Researcher: The target is UPF0434 protein CBD16_10100 from Pseudomonadota, possibly one domain of it: MKKDSKDSFDVSLLDIIVCPVTKEKLSYDKKNNELLSSKANLAFPIKEGIPILLLEEARKISRS

The starting binder is an antibody Fv: VH: EVQLVESGGGLVQPGGSLRLSCAASGFNIYYDLMNWVRQAPGKGLEWVSWIILIVDQMYYADSVKGRFTISRDNAKNSLSLQMNSLRDEDTAVYYCARRKLPGSGRGSMVWGQGTTVTVSS VL: DIQMTQSPSSVSASVGDRVTITCRASQGIRNGLAWYQQKPGKAPKFLIYAASSLQSGVPSRFSGSGSGTDFTLTISSLQPEDFATYYCLQYSTASHTFGGGTKVEIK

A model of the two together, with the target as the first chain:
């Protein structure tokens, strides 16, 4: 069984990787399993513990 | 069965260039944090560079910025370190090291055995 | 850049001794610190991550403590295979930094 290790994101990476657009730190949204760039209004998916920091994979954060 | 094998070291004159390679087996380097670390003769360890290919991000120690480039060998599961404008202080054993990303954040690294670069007239 | 000041630079000790090695960071790094052991001619061996978490397969005589700026590696009862050089590594920032090393020698 490998479920826990596959789904785990290494949060220590937040100390060293940055948003590809703004070059600023990202935050971890554990509920949605995403990395958030609030300045760019982007959420980057994490797939099987791997952050996908590509613009074409990012979700735009909605504003009301 | 995870292994890292460095190559490309040798003797070079100051101002010269070398390209180091790190052949990886047992895993795909695309998904991990890959490092170069060096050690000058009789000296301590010095971190040189890391790359995370899947996020296209890399970082360099100040001592090598602008002279060294970490990259993937596009045709192979291997890491490269292009070293230009070499100086006497770049003389060292160069280690390739892997930090596994998926499912582990516990600092688990696999190290190669190193390749020796000597910068001397 | 975060500077890592490691002390002492060397220590002479006997089998059975308690050995304490310290690292001090120039600014807070929370628990983003690892300890490595290296014997001559060999690649470093990973001992401790997150300041105090022991890597699997490492003997329990090794322990780490500290957070923020001050960190300690302790060998509770030195064994013949523990004579080596020890390094700390801060990995709390993109620019990773090793301490200068501590050589543990036979007295």
């Amino acid at each position: 069984m490998k479920k826990d290790s596959k789904d785990s994101f290494d949060v220590s990476l937040l100390d060293i990787i940055v948003c590809p657009v703004t070059k600023e730190k990202l935050s971890y949204d554990k509920k949605n399993n995403e990395l958030l760039s609030s300045k760019a209004n982007l959420a980057f998916p994490i797939k099987e513990g791997i952050p996908i920091l590509l613009l074409e994979e990012a979700r735009k954060i909605s504003r009301s | 069965e995870v292994q890292l094998v460095e190559s490309g070291g040798g003797l070079v004159q100051p101002g010269g260039s070398l390209r180091l390679s790190c052949a990886a087996s047992g895993f795909n380097i695309y998904y991990d944090l890959m490092n170069w670390v060096r050690q000058a003769p009789g000296k301590g360890l010095e971190w040189v560079s890391w790359i995370i290919l899947i996020v296209d991000q890399m970082y360099y120690a100040d001592s090598v910025k602008g002279r060294f480039t970490i990259s993937r060998d596009n045709a192979k599961n291997s890491l490269s370190l292009q070293m230009n404008s070499l100086r006497d202080e770049d003389t060292a054993v160069y280690y390739c090291a892997r930090r596994k990303l998926p499912g582990s954040g516990r600092g688990s690294m696999v190290w190669g055995q190193g390749t020796t670069v000597t910068v001397s007239s | 850049d975060i500077q890592m000041t490691q002390s002492p630079s060397s220590v002479s000790a006997s089998v059975g001794d308690r050995v304490t090695i310290t690292c001090r960071a120039s600014q807070g790094i929370r628990n983003g610190l690892a300890w490595y052991q290296q014997k001559p001619g060999k690649a470093p061996k990973f001992l401790i991550y997150a300041a105090s978490s022991l890597q699997s397969g490492v003997p329990s005589r090794f322990s780490g403590s500290g957070s923020g700026t001050d960190f300690t590696l302790t060998i509770s009862s030195l064994q013949p295979e523990d004579f080596a050089t020890y390094y700390c590594l801060q990995y709390s920032t993109a620019s990773h930094t090793f301490g200068g090393g501590t050589k543990v020698e036979i007295k």

What is the site like?

Modeller: It spans two stretches of the target. One runs from Ser8 to Pro20, mixing acidic Asp10 and Asp15 with hydrophobic Leu13, Ile16, Ile17 and Val18, partly in a helix. The other is a mostly hydrophobic loop from Glu48 to Leu54.

Binder residues are marked heavy or light and numbered sequentially along each chain. Every structure and binding effect here is computed, not measured.

Researcher: What comes of heavy leucine 101 to isoleucine in CDR-H3, with light alanine 94 to serine in CDR-L3?

Modeller: The pair performs about level with the start in silico. The start has no reliable pose, whereas here heavy Ile101 rests against target Leu13 and light Ser94 hydrogen-bonds to the backbone of target Ile16. Those contacts bring no clear advantage, so the start remains the working design.

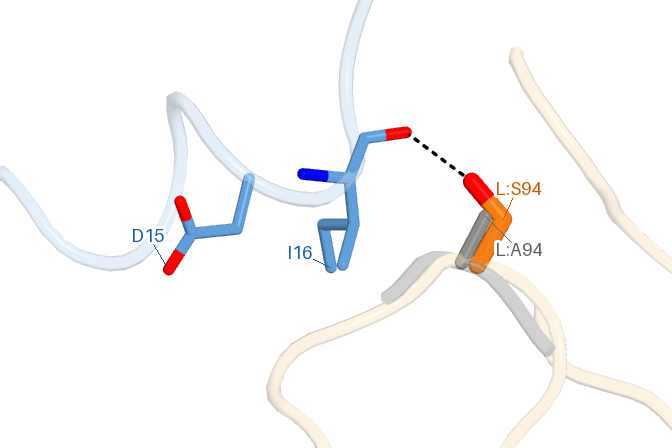
Light alanine 94 to serine, with the old side chain gray, the new one orange, and target Asp15 and Ile16 blue. Here and below, any dashes link polar atoms that lie close in one sampled model; the text goes by what most predictions agree on, which may be fewer bonds.

Researcher: And heavy tyrosine 31 to isoleucine in CDR-H1, with light arginine 30 to aspartate in CDR-L1?

Modeller: This step underperforms in silico. It removes an aromatic ring and reverses a charge. An added acid might suit this acidic site poorly, but neither design has a dependable pose to confirm that.

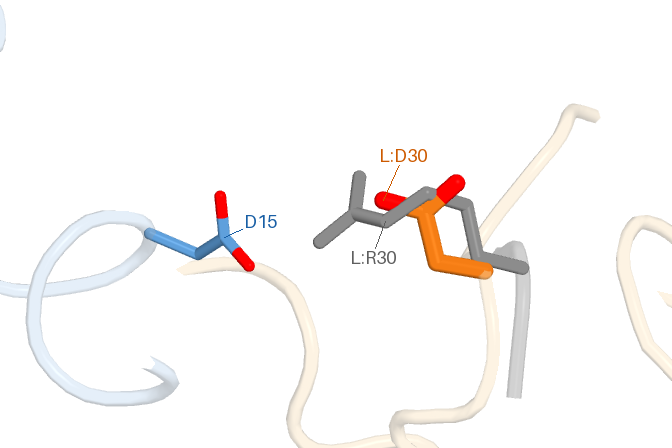
Light arginine 30 to aspartate, with target Asp15.

Researcher: What about heavy leucine 33 to valine in CDR-H1 and heavy tryptophan 50 to valine in CDR-H2?

Modeller: Together they underperform the working design. Both side chains shrink, perhaps leaving less surface to cover the target's hydrophobic residues, though the placement stays uncertain.

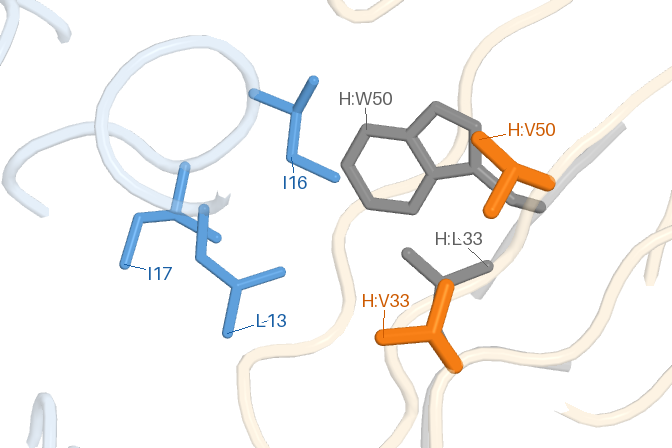
Heavy tryptophan 50 to valine and leucine 33 to valine, with target Leu13, Ile16 and Ile17.

Researcher: Heavy glutamine 57 to valine, in CDR-H2?

Modeller: In silico, it underperforms. Valine is shorter and lacks the amide that lets glutamine hydrogen-bond, but there are no trustworthy contacts to explain the result.

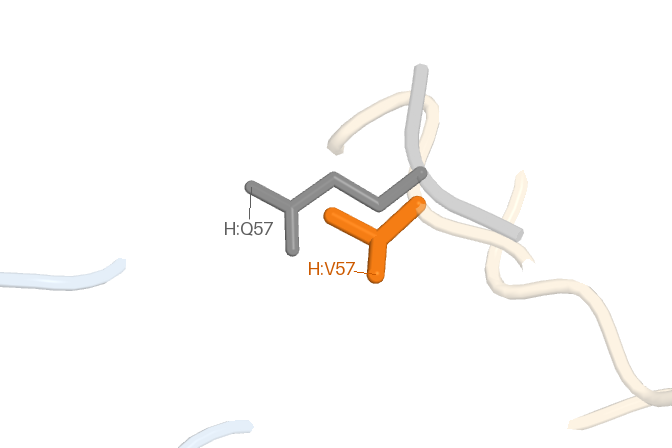
Heavy glutamine 57 to valine, with the old binder laid onto the new pose and no target residue near enough to draw.

Researcher: How do heavy arginine 99 to leucine and heavy leucine 101 to asparagine fare?

Modeller: They underperform too. CDR-H3 gives up a positive charge at one position and a hydrophobic side chain at another. With the pose unresolved, I cannot say which matters.

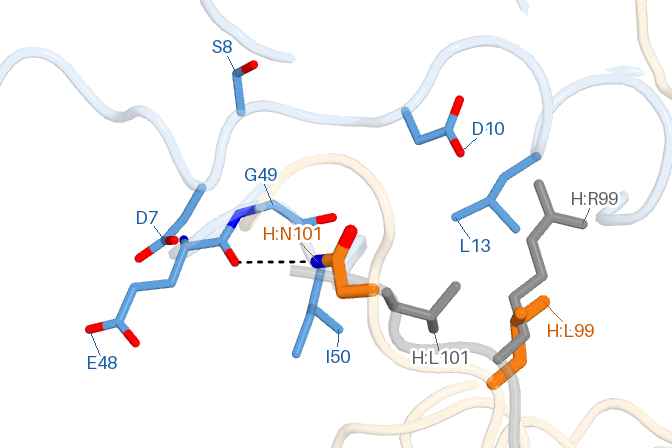
Heavy arginine 99 to leucine and leucine 101 to asparagine, with target residues including Asp10, Leu13 and Ile50.

Researcher: And heavy arginine 99 to valine with light alanine 94 to leucine?

Modeller: That combination underperforms in silico, again without a settled pose. The same charge disappears while CDR-L3 gains bulk, and either could be responsible.

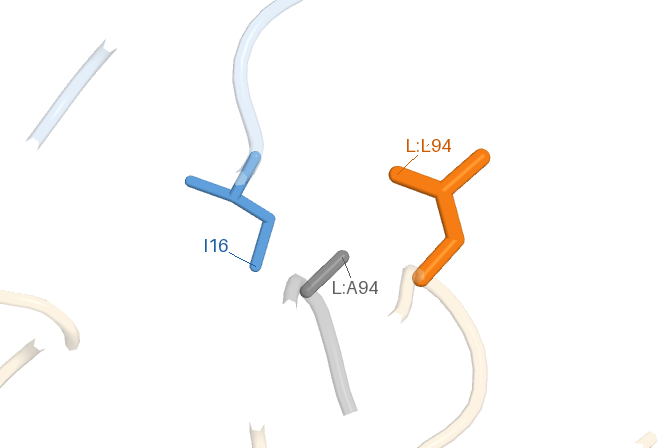
Light alanine 94 to leucine, with target Ile16.

Researcher: What does heavy serine 104 to histidine do in CDR-H3?

Modeller: It roughly ties with the working design and is not kept. A small hydroxyl side chain becomes a polar ring, but neither can be assigned a target partner.

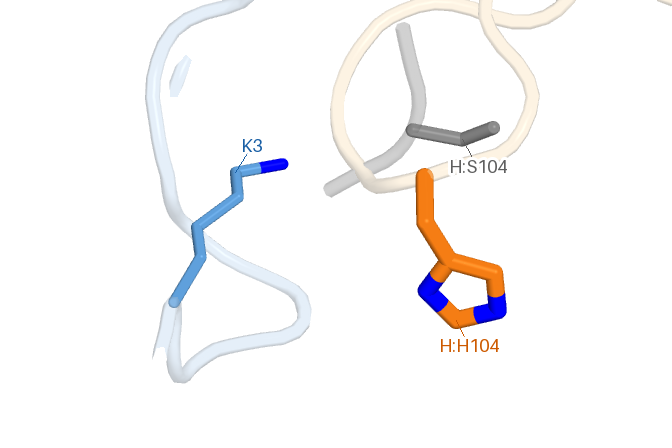
Heavy serine 104 to histidine, with target Lys3.

Researcher: What about heavy proline 102 to asparagine and heavy glycine 103 to valine, in the same loop?

Modeller: This pair outperforms the start in silico and becomes the working design. A credible pose now appears. Heavy Asn102 hydrogen-bonds to target Asp7 and lies against it and Gly49. Heavy Val103 makes a backbone-to-backbone hydrogen bond with target Ser8 and contacts Ser8 and Asp10.

Proline restricts a backbone and glycine loosens it, so replacing both may favor a loop shape that fits here. Neither mutation can take the credit alone.

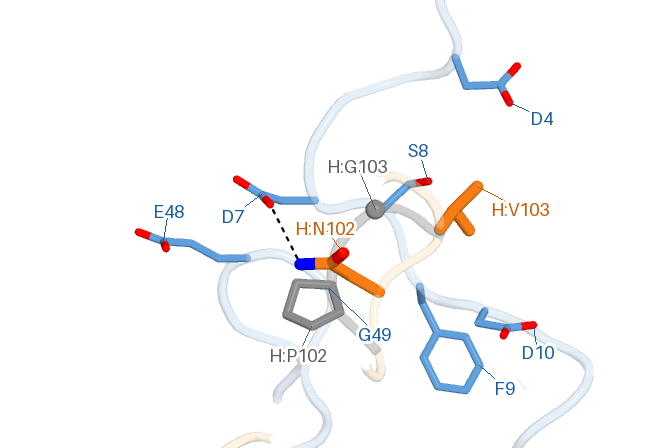
Heavy proline 102 to asparagine and glycine 103 to valine, with target residues including Asp7, Ser8, Asp10 and Gly49.

Researcher: From there, heavy arginine 99 to tyrosine with heavy asparagine 102 to histidine?

Modeller: The result underperforms the new working design. Heavy Arg99 forms a salt bridge with target Asp10, and heavy Asn102 bonds to target Asp7. With the two rings in their place, the pose becomes uncertain. Tyrosine cannot supply the positive charge, which is one plausible cause.

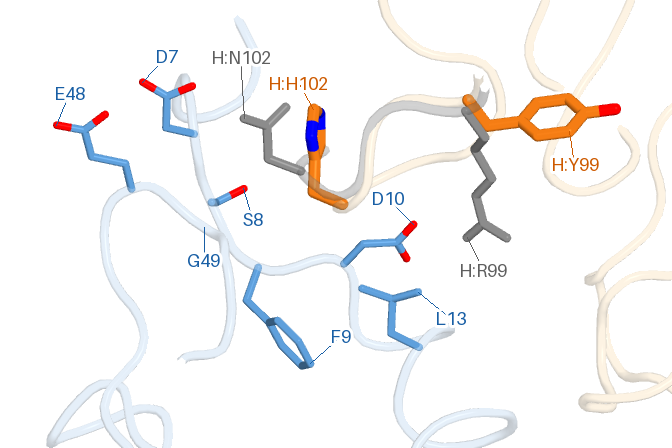
Heavy arginine 99 to tyrosine and asparagine 102 to histidine, laid onto the earlier pose, with target residues including Asp7 and Asp10.

Researcher: What happens with light alanine 94 to leucine by itself?

Modeller: It underperforms in silico. Light Ala94 sits against target Ile16, while the leucine variant cannot be placed reliably. I infer that there is room for a methyl group but little more.

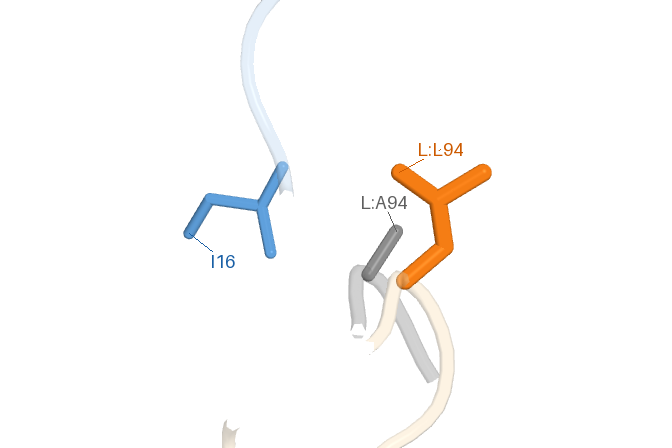
Light alanine 94 to leucine, with target Ile16.

Researcher: And heavy isoleucine 52 to leucine in CDR-H2, with light serine 92 to glutamate in CDR-L3?

Modeller: These mutations underperform as well. In the working design, heavy Ile52 only grazes target Ile17, and light Ser92 brushes target Asp15 and Ile16. The variant has no clear pose. Glutamate might repel Asp15, although the altered branching at heavy position 52 could also contribute.

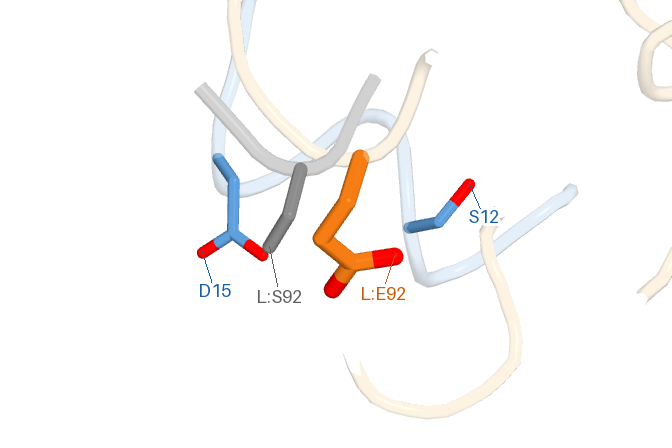
Light serine 92 to glutamate, with target Ser12 and Asp15.

Researcher: How about heavy serine 104 to threonine with light alanine 94 to tyrosine?

Modeller: In silico, the step underperforms. Heavy Ser104 has only a glancing contact with target Asp7, light Ala94 meets target Ile16, and neither replacement has a dependable position. Crowding at light position 94 would fit both the leucine result and the apparent tolerance of small serine, but the threonine cannot be excluded.

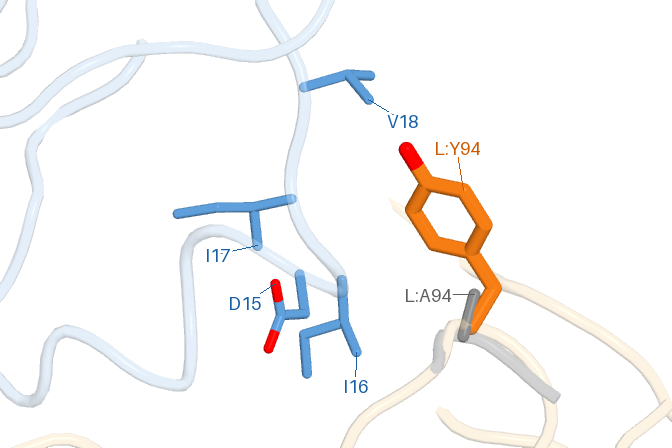
Light alanine 94 to tyrosine, with target Asp15, Ile16, Ile17 and Val18.

Researcher: Heavy arginine 99 to histidine, alone?

Modeller: Histidine underperforms arginine. The salt bridge to target Asp10 gives way to an unresolved pose. Histidine is shorter and mostly uncharged at neutral pH, so this position probably needs arginine's reach and charge. The paired steps with leucine, valine and tyrosine are consistent with that.

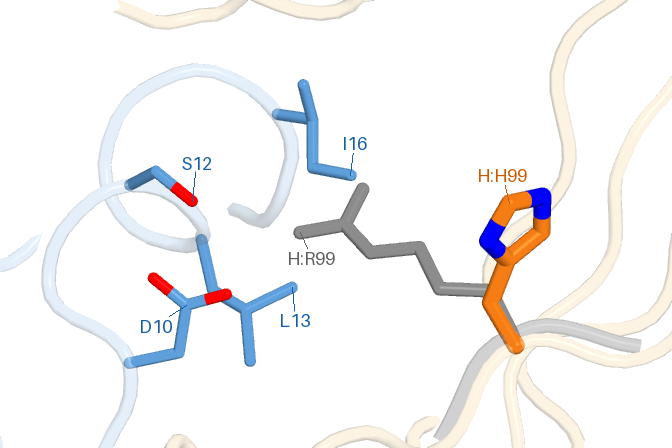
Heavy arginine 99 to histidine, with target Asp10, Ser12, Leu13 and Ile16.

Researcher: What comes of heavy valine 55 to alanine in CDR-H2, with light glycine 32 to valine in CDR-L1?

Modeller: They outperform the working design by a wide margin in silico, and both carry forward. Light Gly32 has no consistent target contact, but valine there reaches target Ser12. Heavy Ala55 keeps the contact that valine makes with target Leu53, and heavy Leu101 gains one with target Pro51.

Filling a gap on one side while trimming the other may seat the binder better, though the two contributions cannot be separated.

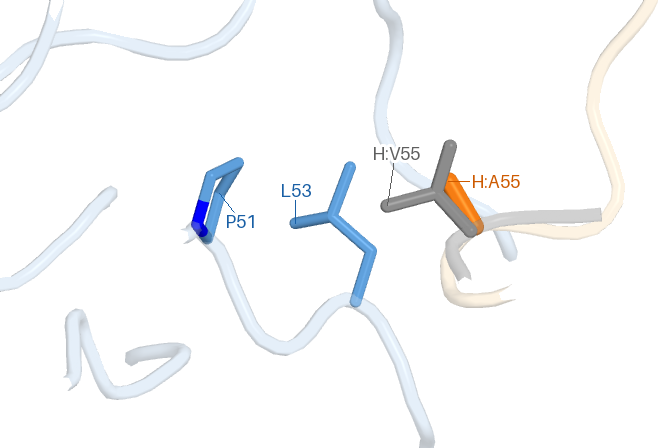
Heavy valine 55 to alanine, with target Pro51 and Leu53.

Researcher: And heavy alanine 55 to tyrosine?

Modeller: That underperforms in silico. Tyrosine still touches target Leu53, adds Ile17 and Pro51, and hydrogen-bonds to the Pro51 backbone. However, heavy Ile54 loses target Ile52, and heavy Leu101 loses target Pro51. The large ring seems to make its own contacts at the expense of the surrounding fit.

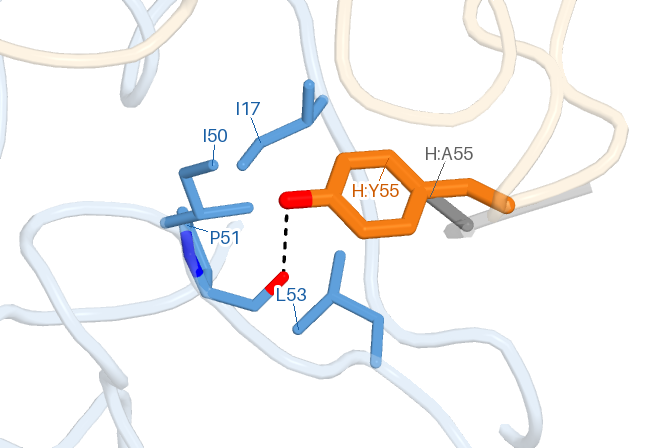
Heavy alanine 55 to tyrosine, with target Ile17, Ile50, Pro51 and Leu53.

Researcher: What about heavy glutamine 57 to tyrosine with heavy leucine 101 to phenylalanine?

Modeller: The pair underperforms severely. Heavy Gln57 contacts target Ile17 and Val18 and hydrogen-bonds to the Val18 backbone, whereas tyrosine retains only the packing against Val18. Heavy Phe101 keeps leucine's contacts with target Leu13, Ile50 and Pro51 and adds a backbone hydrogen bond with Asp10. Nearby, heavy Arg99 gains target Leu13 while heavy Val103 loses target Asp10.

Losing glutamine's hydrogen bond is a plausible cost, since valine also underperforms there, but phenylalanine may disturb CDR-H3 too.

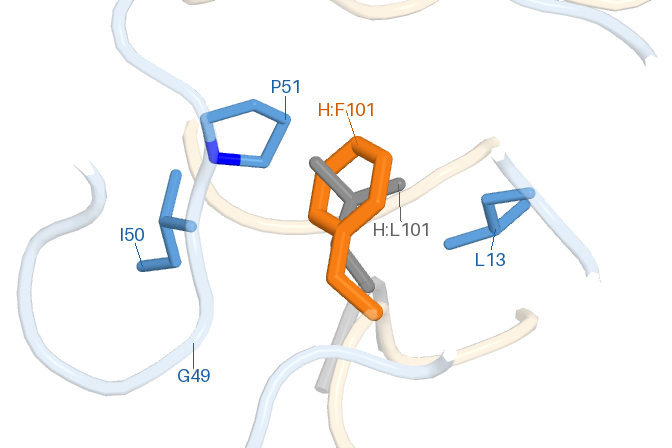
Heavy leucine 101 to phenylalanine, with target Leu13, Gly49, Ile50 and Pro51.

Researcher: How does heavy isoleucine 54 to threonine fare, in CDR-H2?

Modeller: It outperforms the working design in silico and is kept. Like isoleucine, threonine lies against target Ile50 and Ile52. It also hydrogen-bonds to the backbone of target Pro51 and pairs backbone to backbone with Leu53, although heavy Gln57 stops packing against target Val18. Threonine keeps a branched shape while offering a hydroxyl, which probably suits a hydrophobic loop with exposed polar backbone.

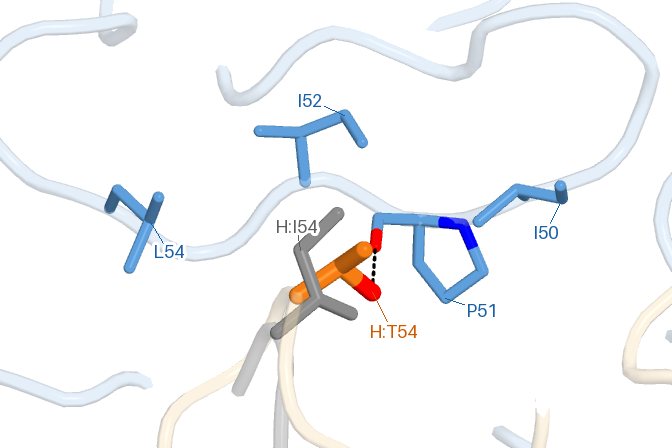
Heavy isoleucine 54 to threonine, with target Ile50, Pro51, Ile52 and Leu54.

Researcher: Which design is best overall?

Modeller: The one carrying heavy Thr54, Ala55, Asn102 and Val103 with light Val32. It far outperforms the start in silico, and its interface is predicted with confidence.

Its sequence is: VH: EVQLVESGGGLVQPGGSLRLSCAASGFNIYYDLMNWVRQAPGKGLEWVSWIILTADQMYYADSVKGRFTISRDNAKNSLSLQMNSLRDEDTAVYYCARRKLNVSGRGSMVWGQGTTVTVSS VL: DIQMTQSPSSVSASVGDRVTITCRASQGIRNVLAWYQQKPGKAPKFLIYAASSLQSGVPSRFSGSGSGTDFTLTISSLQPEDFATYYCLQYSTASHTFGGGTKVEIK

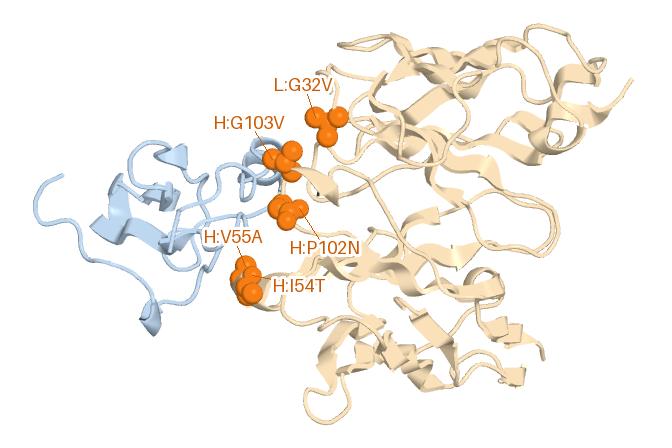
The whole final complex, with the target pale blue, the binder pale orange, and side chains that differ from the start as orange spheres.

Researcher: What does this target want from a binder?

Modeller: The predictions favor positive charges opposite its acids: heavy Arg99 at target Asp10 and, on less direct evidence, light Arg30 at target Asp15. They also favor hydrophobic or aromatic cover, with heavy Tyr31 on target Ile50, heavy Leu101 on target Leu13 and Ile50, and heavy Trp50 and light His96 on target Ile16.

Around that core, they favor polar side chains that reach the target's backbone, heavy Thr54 to Pro51 and heavy Gln57 to Val18. Compact residues, introduced in pairs, complete the modelled fit: heavy Asn102 at target Gly49, heavy Val103 at target Ser8 and Asp10, heavy Ala55 at target Leu53, and light Val32 at target Ser12.

The predictions argue against replacing heavy Arg99 or Gln57, against bulk at heavy position 55 or light position 94, and, more tentatively, against acidic side chains near target Asp15.